The starting design was an 84-residue helical minibinder aimed at the divalent-cation tolerance protein CutA. It laid its third and fourth helices against a helix near the target's C-terminus and the proline-rich loop that follows. All structures and outcomes here reflect a model's predictions rather than measurements at the bench.

Target sequence: MTVQDLVVVYATFPDKDLAREVGRAAVEARLAACVNILPMAFSIYAWEGEVHDADETVAIFKTRTVQVDALMAEIIRLHPYDVPGMVALPVVAAPENYADWIRFETGAPFPPPPPVEEPPED

Starting binder: QLSLAEQEEEFNRLFTFEEFERRVRERYPDADEAAILRFFEMAREQALAGLADQDYTEARLRAYAEYVYRAMLRMLPKYVNPRQ

Binder residues Met42, Met72 and Met75 gathered around the target's Phe104, while Tyr64, Val68 and Ala71 covered its Phe110. The binder's Gln46 hydrogen-bonded to the target's Arg30 and backbone. Along the fourth helix, Arg74 formed a salt bridge with the target's Asp100, and Lys78 and Tyr79 leaned on its Trp101. Every substitution below was made in the binder.

## Variant 1: Leu73Glu

Leu73Glu left predicted binding about the same. Neither side chain at this fourth-helix position kept in contact with the target, which probably explains why a new charge was tolerated. A few contacts shifted along the target's loop, and the starting design remained the running best.

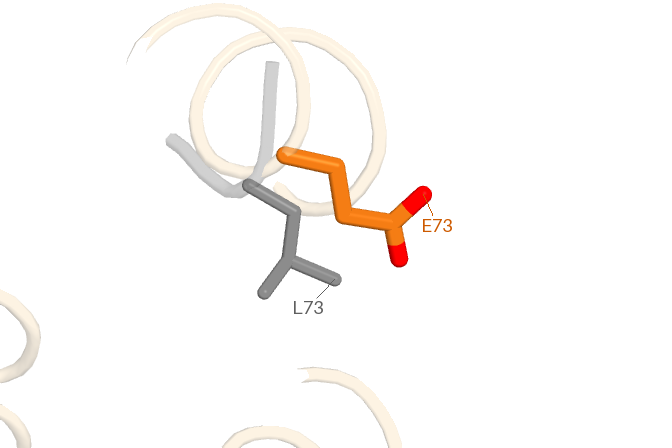
Leu73Glu, with the old side chain in gray and the new in orange; target residues, blue in these close-ups, are too distant to appear here. These views use one predicted model apiece and draw its polar contacts as dashes; the text goes by what most predictions agree on, which may be fewer bonds.

## Variant 2: Ala43Arg, Ala59Phe, Arg60Phe

With Ala43Arg, Ala59Phe and Arg60Phe, the design was predicted to bind far worse, and it could not be placed reliably on the target. Ala43 had rested against the target's Phe104, Ala59 had grazed Val116, and Arg60 had hydrogen-bonded to the backbone of Pro113. A long arginine may have crowded Phe104, but the three effects could not be separated.

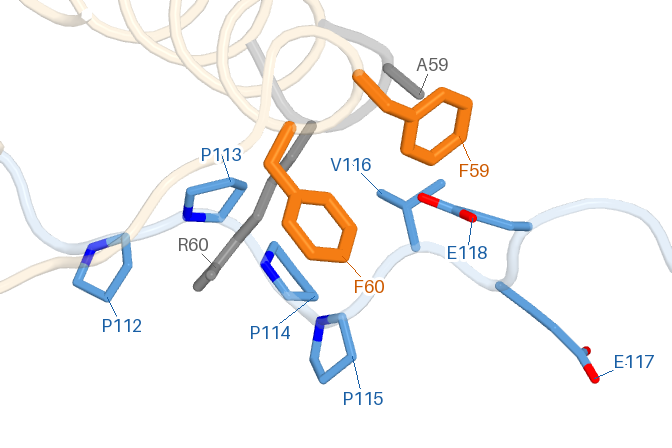
Arg60Phe and Ala59Phe beside the target stretch from Pro112 to Glu118.

## Variant 3: Ala47Gly

Ala47Gly was expected to enhance affinity and became the running best. Both residues at this third-helix position only brushed the target's Phe110, while elsewhere the binder's Tyr67 gained contact with Pro114. Losing a methyl group may have let the binder settle differently against the loop, though the local contacts offered no clear explanation.

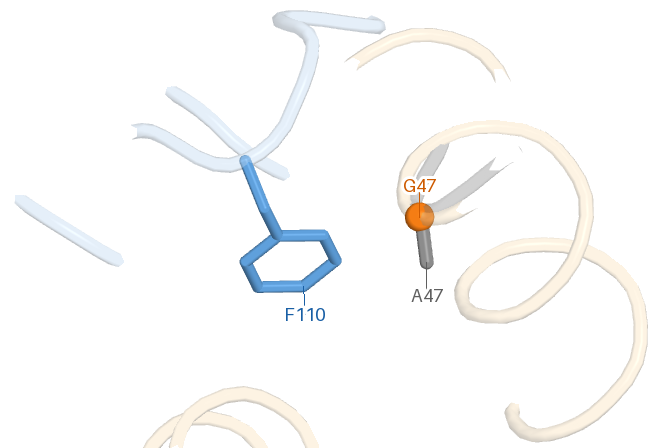
Ala47Gly near the target's Phe110.

## Variant 4: Arg74Gly

The Arg74Gly variant was predicted to bind worse and was set aside. Arginine had lain against the target's Asn97 and paired with Asp100, whereas glycine offered only a backbone hydrogen bond to Asn97. Removing a positive charge from this acidic part of the target was the likely cost.

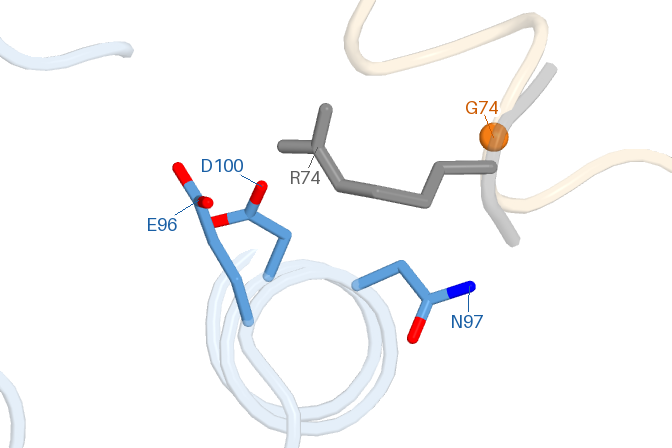
Arg74Gly facing the target's Glu96, Asn97 and Asp100.

## Variant 5: Gln46Met

Gln46Met was expected to reduce affinity sharply, leaving no trustworthy binding arrangement. Gln46, on the third helix, had hydrogen-bonded to the target's Arg30 and to the backbone of Phe104 and Ala108. Methionine is similar in length but lacks the amide that both donates and accepts hydrogen bonds, so those polar groups probably lost their partner.

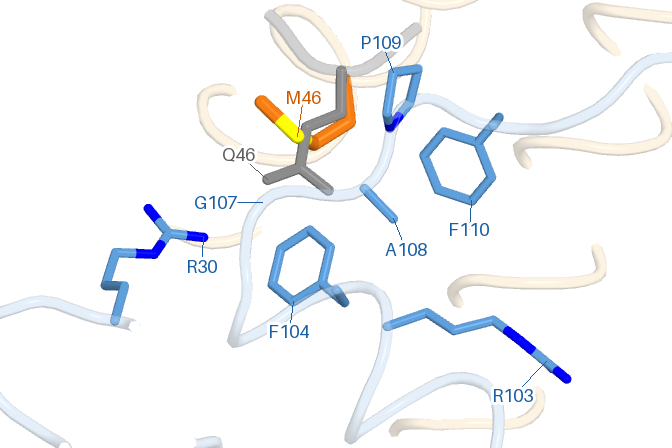
Gln46Met among target residues including Arg30, Phe104, Ala108 and Phe110.

## Variant 6: Ala49Leu, Ala59Leu, Arg60Ala

Combining Ala49Leu, Ala59Leu and Arg60Ala gave a design predicted to bind worse. Leu49 met the target's Pro109 just as alanine had, Leu59 merely skimmed Glu118, and Ala60 gave up arginine's faint contact with Pro113. The added hydrophobic bulk found little new to cover, although these small changes did not pinpoint the loss.

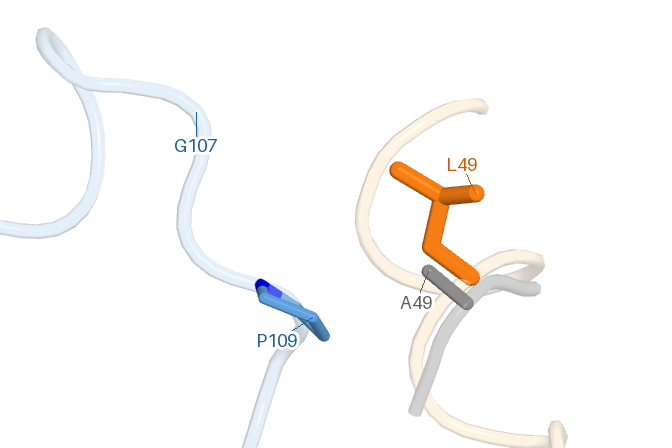
Ala49Leu beside the target's Gly107 and Pro109.

## Variant 7: Phe39Met, Ala49Tyr, Lys78Tyr

Phe39Met, Ala49Tyr and Lys78Tyr were together expected to reduce affinity. Position 39 stayed at the fringe of the target's Phe104, Tyr49 remained against Pro109, and Tyr78 extended lysine's contact with Trp101 to Asn97 and Tyr98.

Along the loop, the binder's Ala63 gained Pro113, but Tyr67 lost Pro113 and Pro114, and Gln46 lost its backbone hydrogen bond with Phe110. A bulky residue at 49 may have disturbed this region, though it was never tested alone.

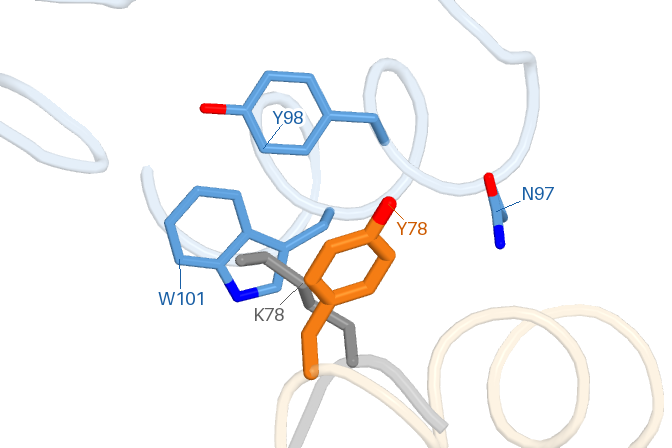
Lys78Tyr with the target's Asn97, Tyr98 and Trp101.

## Variant 8: Lys78Trp, Gln84Ala

Predicted affinity was essentially unchanged by Lys78Trp and Gln84Ala, so neither was kept. Trp78 retained contact with the target's Trp101 and added Tyr98, while the terminal position 84 stayed clear of the target. The patch evidently had room for a large ring, but extra contact brought no net gain.

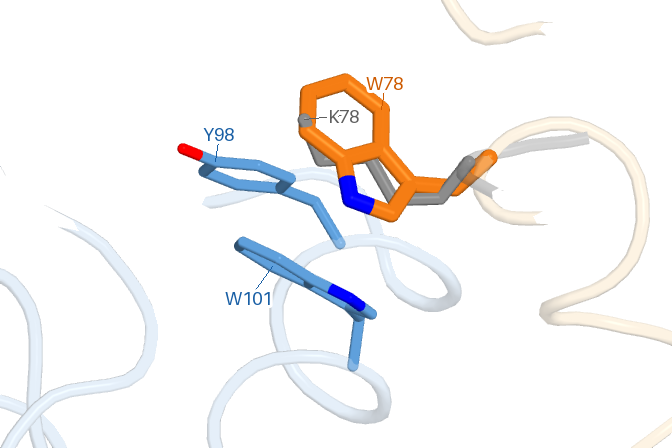
Lys78Trp next to the target's Tyr98 and Trp101.

## Variant 9: Met72Phe

Met72Phe was predicted to bind much worse, with no dependable placement on the target. Met72 had reached from the fourth helix to both of the target's exposed phenylalanines, Phe104 and Phe110. A broad, rigid ring probably could not fit the space that a flexible chain had filled.

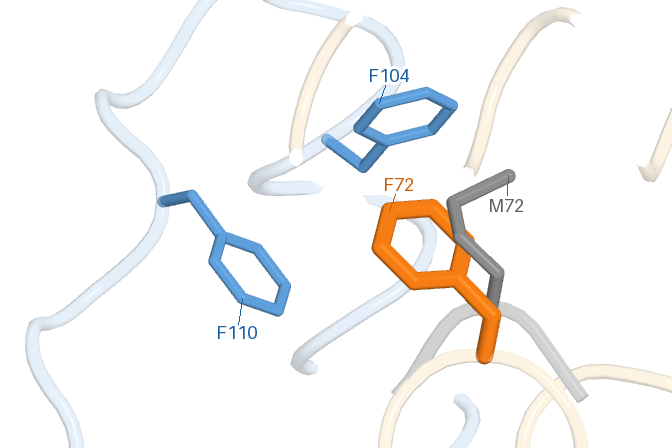
Met72Phe by the target's Phe104 and Phe110.

## Variant 10: Gln46Asn, Gln84Glu

The pair Gln46Asn and Gln84Glu was expected to reduce affinity greatly, and the modelled complex became uncertain. Gln84 had made no lasting target contact, so suspicion fell on position 46. Asparagine keeps the amide but is a carbon shorter, perhaps too short to reach the target's Arg30 and backbone together.

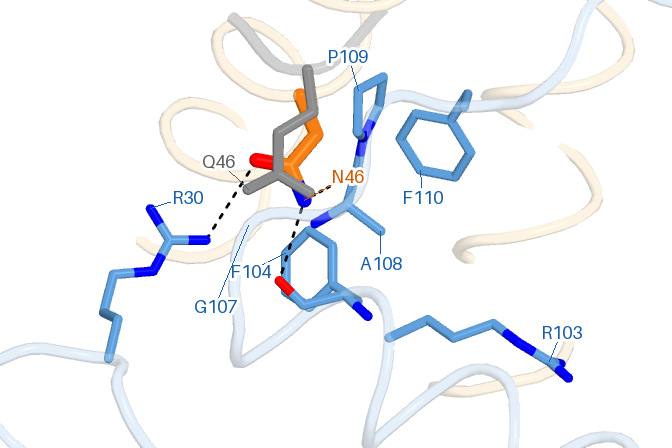
Gln46Asn near the target's Arg30 and the stretch from Gly107 to Phe110.

## Variant 11: Ala43Gln, Ala63Pro, Tyr64Asn

A variant carrying Ala43Gln, Ala63Pro and Tyr64Asn was predicted to bind far worse and had no convincing docked position. Tyr64 had spanned the target's Phe110 and Pro113, a surface that small, polar asparagine would cover poorly. Proline could also have bent the fourth helix, and glutamine added bulk beside the target's Phe104 and Phe110. Any of these might have been responsible.

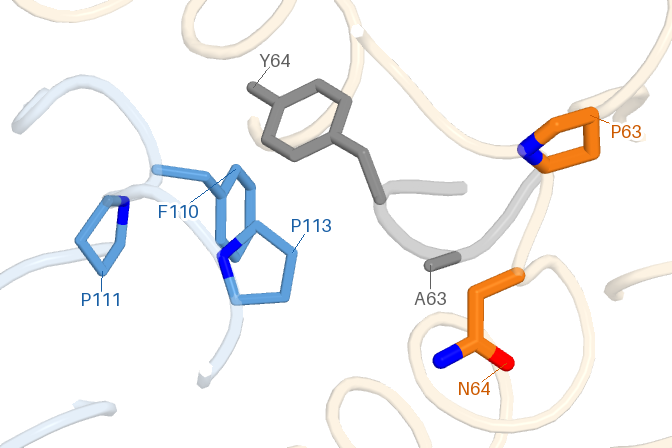
Tyr64Asn and Ala63Pro, laid onto the earlier design's pose, with the target's Phe110, Pro111 and Pro113.

## Variant 12: Met42Leu

On its own, Met42Leu was expected to reduce affinity. Leucine still touched the target's Phe104 from the third helix, but the binder's Tyr67 lost Pro114 while Gln54 picked up Pro112. A branched side chain may have fitted less comfortably here than an unbranched one, nudging the binder along the loop.

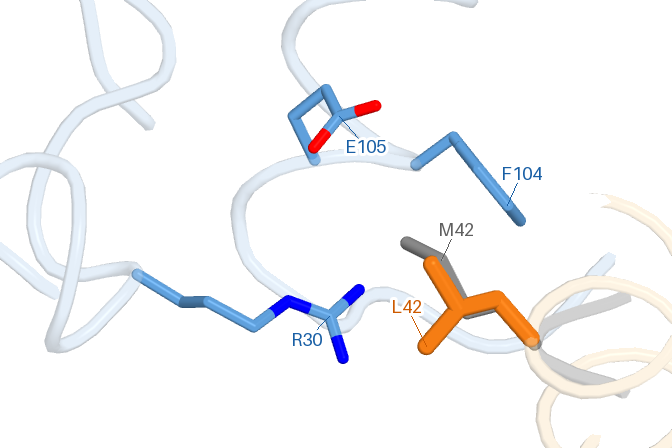
Met42Leu with the target's Arg30, Phe104 and Glu105.

## Variant 13: Ala71Lys, Met75Ile

With Ala71Lys and Met75Ile, the design was predicted to bind better, and both were carried into the new running best. Lys71 kept alanine's contact with the target's Phe110 and added salt bridges to Glu96 and Asp100. Lysine suits such a boundary, with a hydrocarbon stem for the ring and a charged tip for the acids. Ile75 touched the target's Asp100, Trp101 and Phe104, as methionine had. The salt bridges were the visible gain, but isoleucine's shape may also have helped.

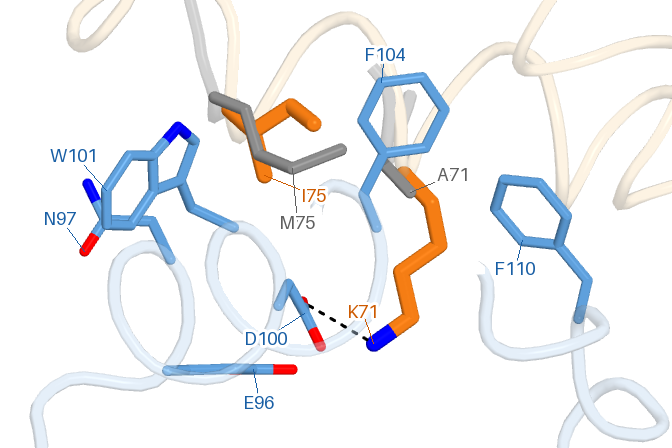
Met75Ile and Ala71Lys against target residues including Glu96, Asp100, Trp101, Phe104 and Phe110.

## Variant 14: Met42Gln, Arg74Gly, Lys78Phe

Met42Gln, Arg74Gly and Lys78Phe were jointly expected to enhance affinity, and all three joined the running best. Gln42 stayed against the target's Phe104 and added a hydrogen bond to its backbone. Phe78 covered Asn97 as well as Tyr98 and Trp101, while Gly74 gave up a salt bridge with Glu96 and only grazed Asn97.

Arg74Gly had been unfavorable alone. With Lys71 now serving the target's acidic residues, the arginine may have been dispensable, or the other substitutions may simply have outweighed its loss.

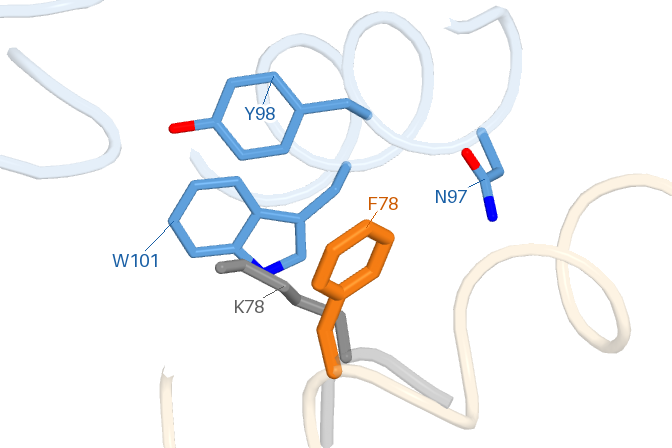
Lys78Phe alongside the target's Asn97, Tyr98 and Trp101.

## Variant 15: Glu18Ala, Met72Leu

Glu18Ala with Met72Leu was predicted to bind about as well as the running best, which stayed in place. Position 18, on the second helix, lay away from the target. Leu72 preserved contact with the target's Phe104 and Phe110, and the binder's Phe39, Ala43 and Tyr79 closed in on Phe104. Given the phenylalanine result, this site seemed to suit a medium-sized, nonaromatic side chain.

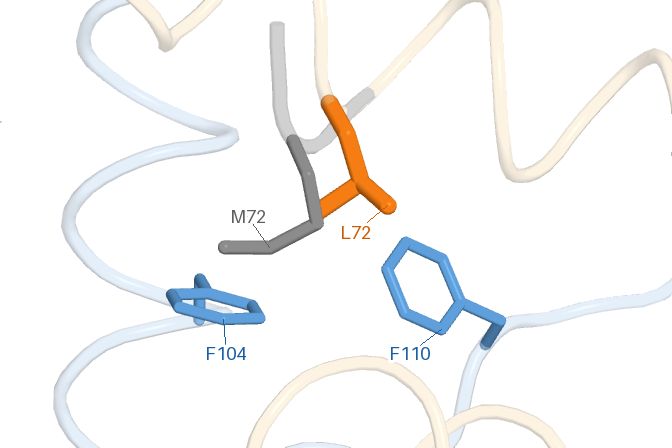
Met72Leu near the target's Phe104 and Phe110.

## Variant 16: Ala43Tyr, Tyr64Glu, Phe78Leu

Introducing Ala43Tyr, Tyr64Glu and Phe78Leu was expected to reduce affinity severely, and no reliable complex emerged. The variant put a large ring where alanine had sat by the target's Phe104 and Phe110, and a charge where tyrosine had covered Phe110 and Pro113. It also removed the ring facing Tyr98 and Trp101. As in variant 11, positions 43 and 64 changed together, so their roles remained entangled.

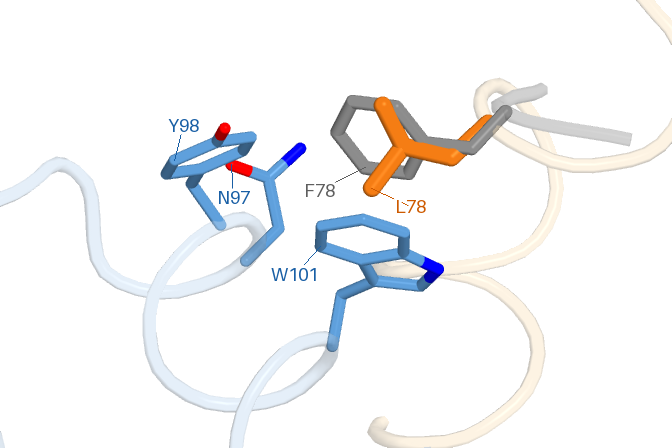
Phe78Leu opposite the target's Asn97, Tyr98 and Trp101.

## Variant 17: Phe39Val

Phe39Val made no appreciable difference to predicted binding and was not adopted. Both side chains only skirted the target's Phe104, suggesting that this third-helix ring contributed little. Elsewhere, the binder's Ala43 and Tyr79 gained contact with Phe104, and Ile75 with Asn97.

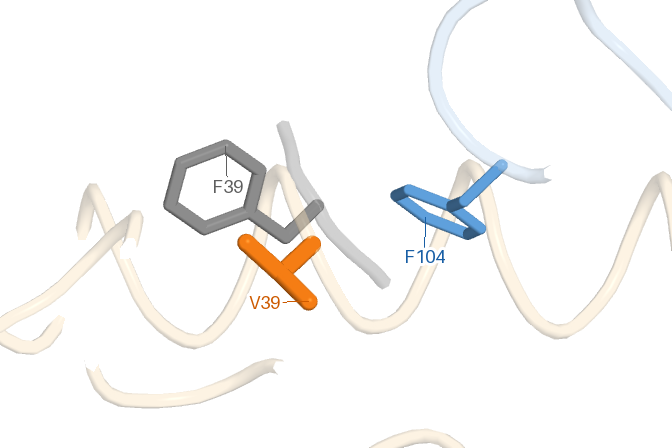
Phe39Val near the target's Phe104.

## Variant 18: Gln42Met, Ile75Met

Gln42Met and Ile75Met, which restored the starting methionines, gave a design predicted to bind far worse, and both were dropped. Met42 still touched the target's Phe104 but lost the hydrogen bond to its backbone. Met75 met the same target residues as isoleucine. At least one of Gln42 and Ile75 therefore seemed important in this setting, though the contacts alone did not explain so large a drop.

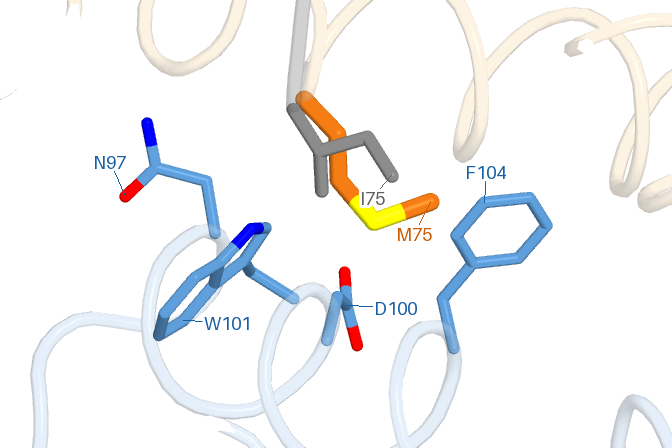
Ile75Met with the target's Asn97, Asp100, Trp101 and Phe104.

## What this target wants

The best design overall was variant 14, carrying Met42Gln, Ala47Gly, Ala71Lys, Arg74Gly, Met75Ile and Lys78Phe. It was predicted to bind far better than the starting design, with a confidently modelled interface.

Final binder: QLSLAEQEEEFNRLFTFEEFERRVRERYPDADEAAILRFFEQAREQGLAGLADQDYTEARLRAYAEYVYRKMLGILPFYVNPRQ

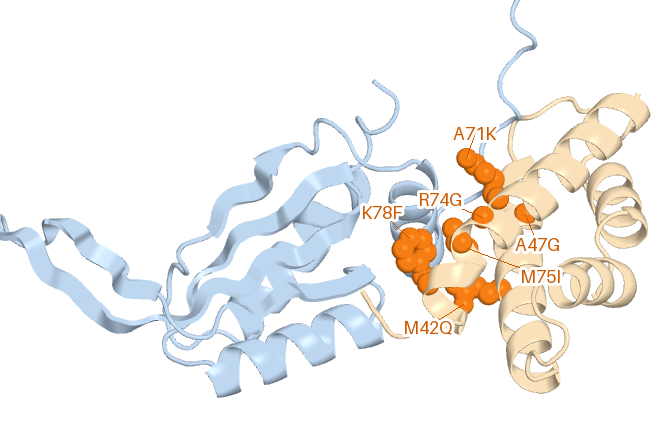
The whole final complex, with the target in pale blue, the binder in pale orange and side chains that differ from the start as orange spheres.

The predictions favored a snug hydrophobic cover over the target's Phe104 and Phe110, with polar groups at its edges. In the binder, that meant methionine or leucine at 72, supported by Val68 and Ile75. Glutamine at 46 supplied the reach and hydrogen bonding for the target's Arg30 and backbone, and the best design added another glutamine at 42. It also used Lys71 for the target's Glu96 and Asp100, Phe78 and Tyr79 around Trp101, and Tyr64 and Tyr67 along the proline-rich loop. Several of these choices were tested only in combination, and others were never varied.

The clearest things to avoid, by these predictions, were replacing Gln46, putting phenylalanine at 72 or leucine at 42, and leaving the target's acidic patch without a positive partner. Glycine was favored over alanine at 47. More tentatively, the predictions favored keeping 43 and 49 small and 64 aromatic.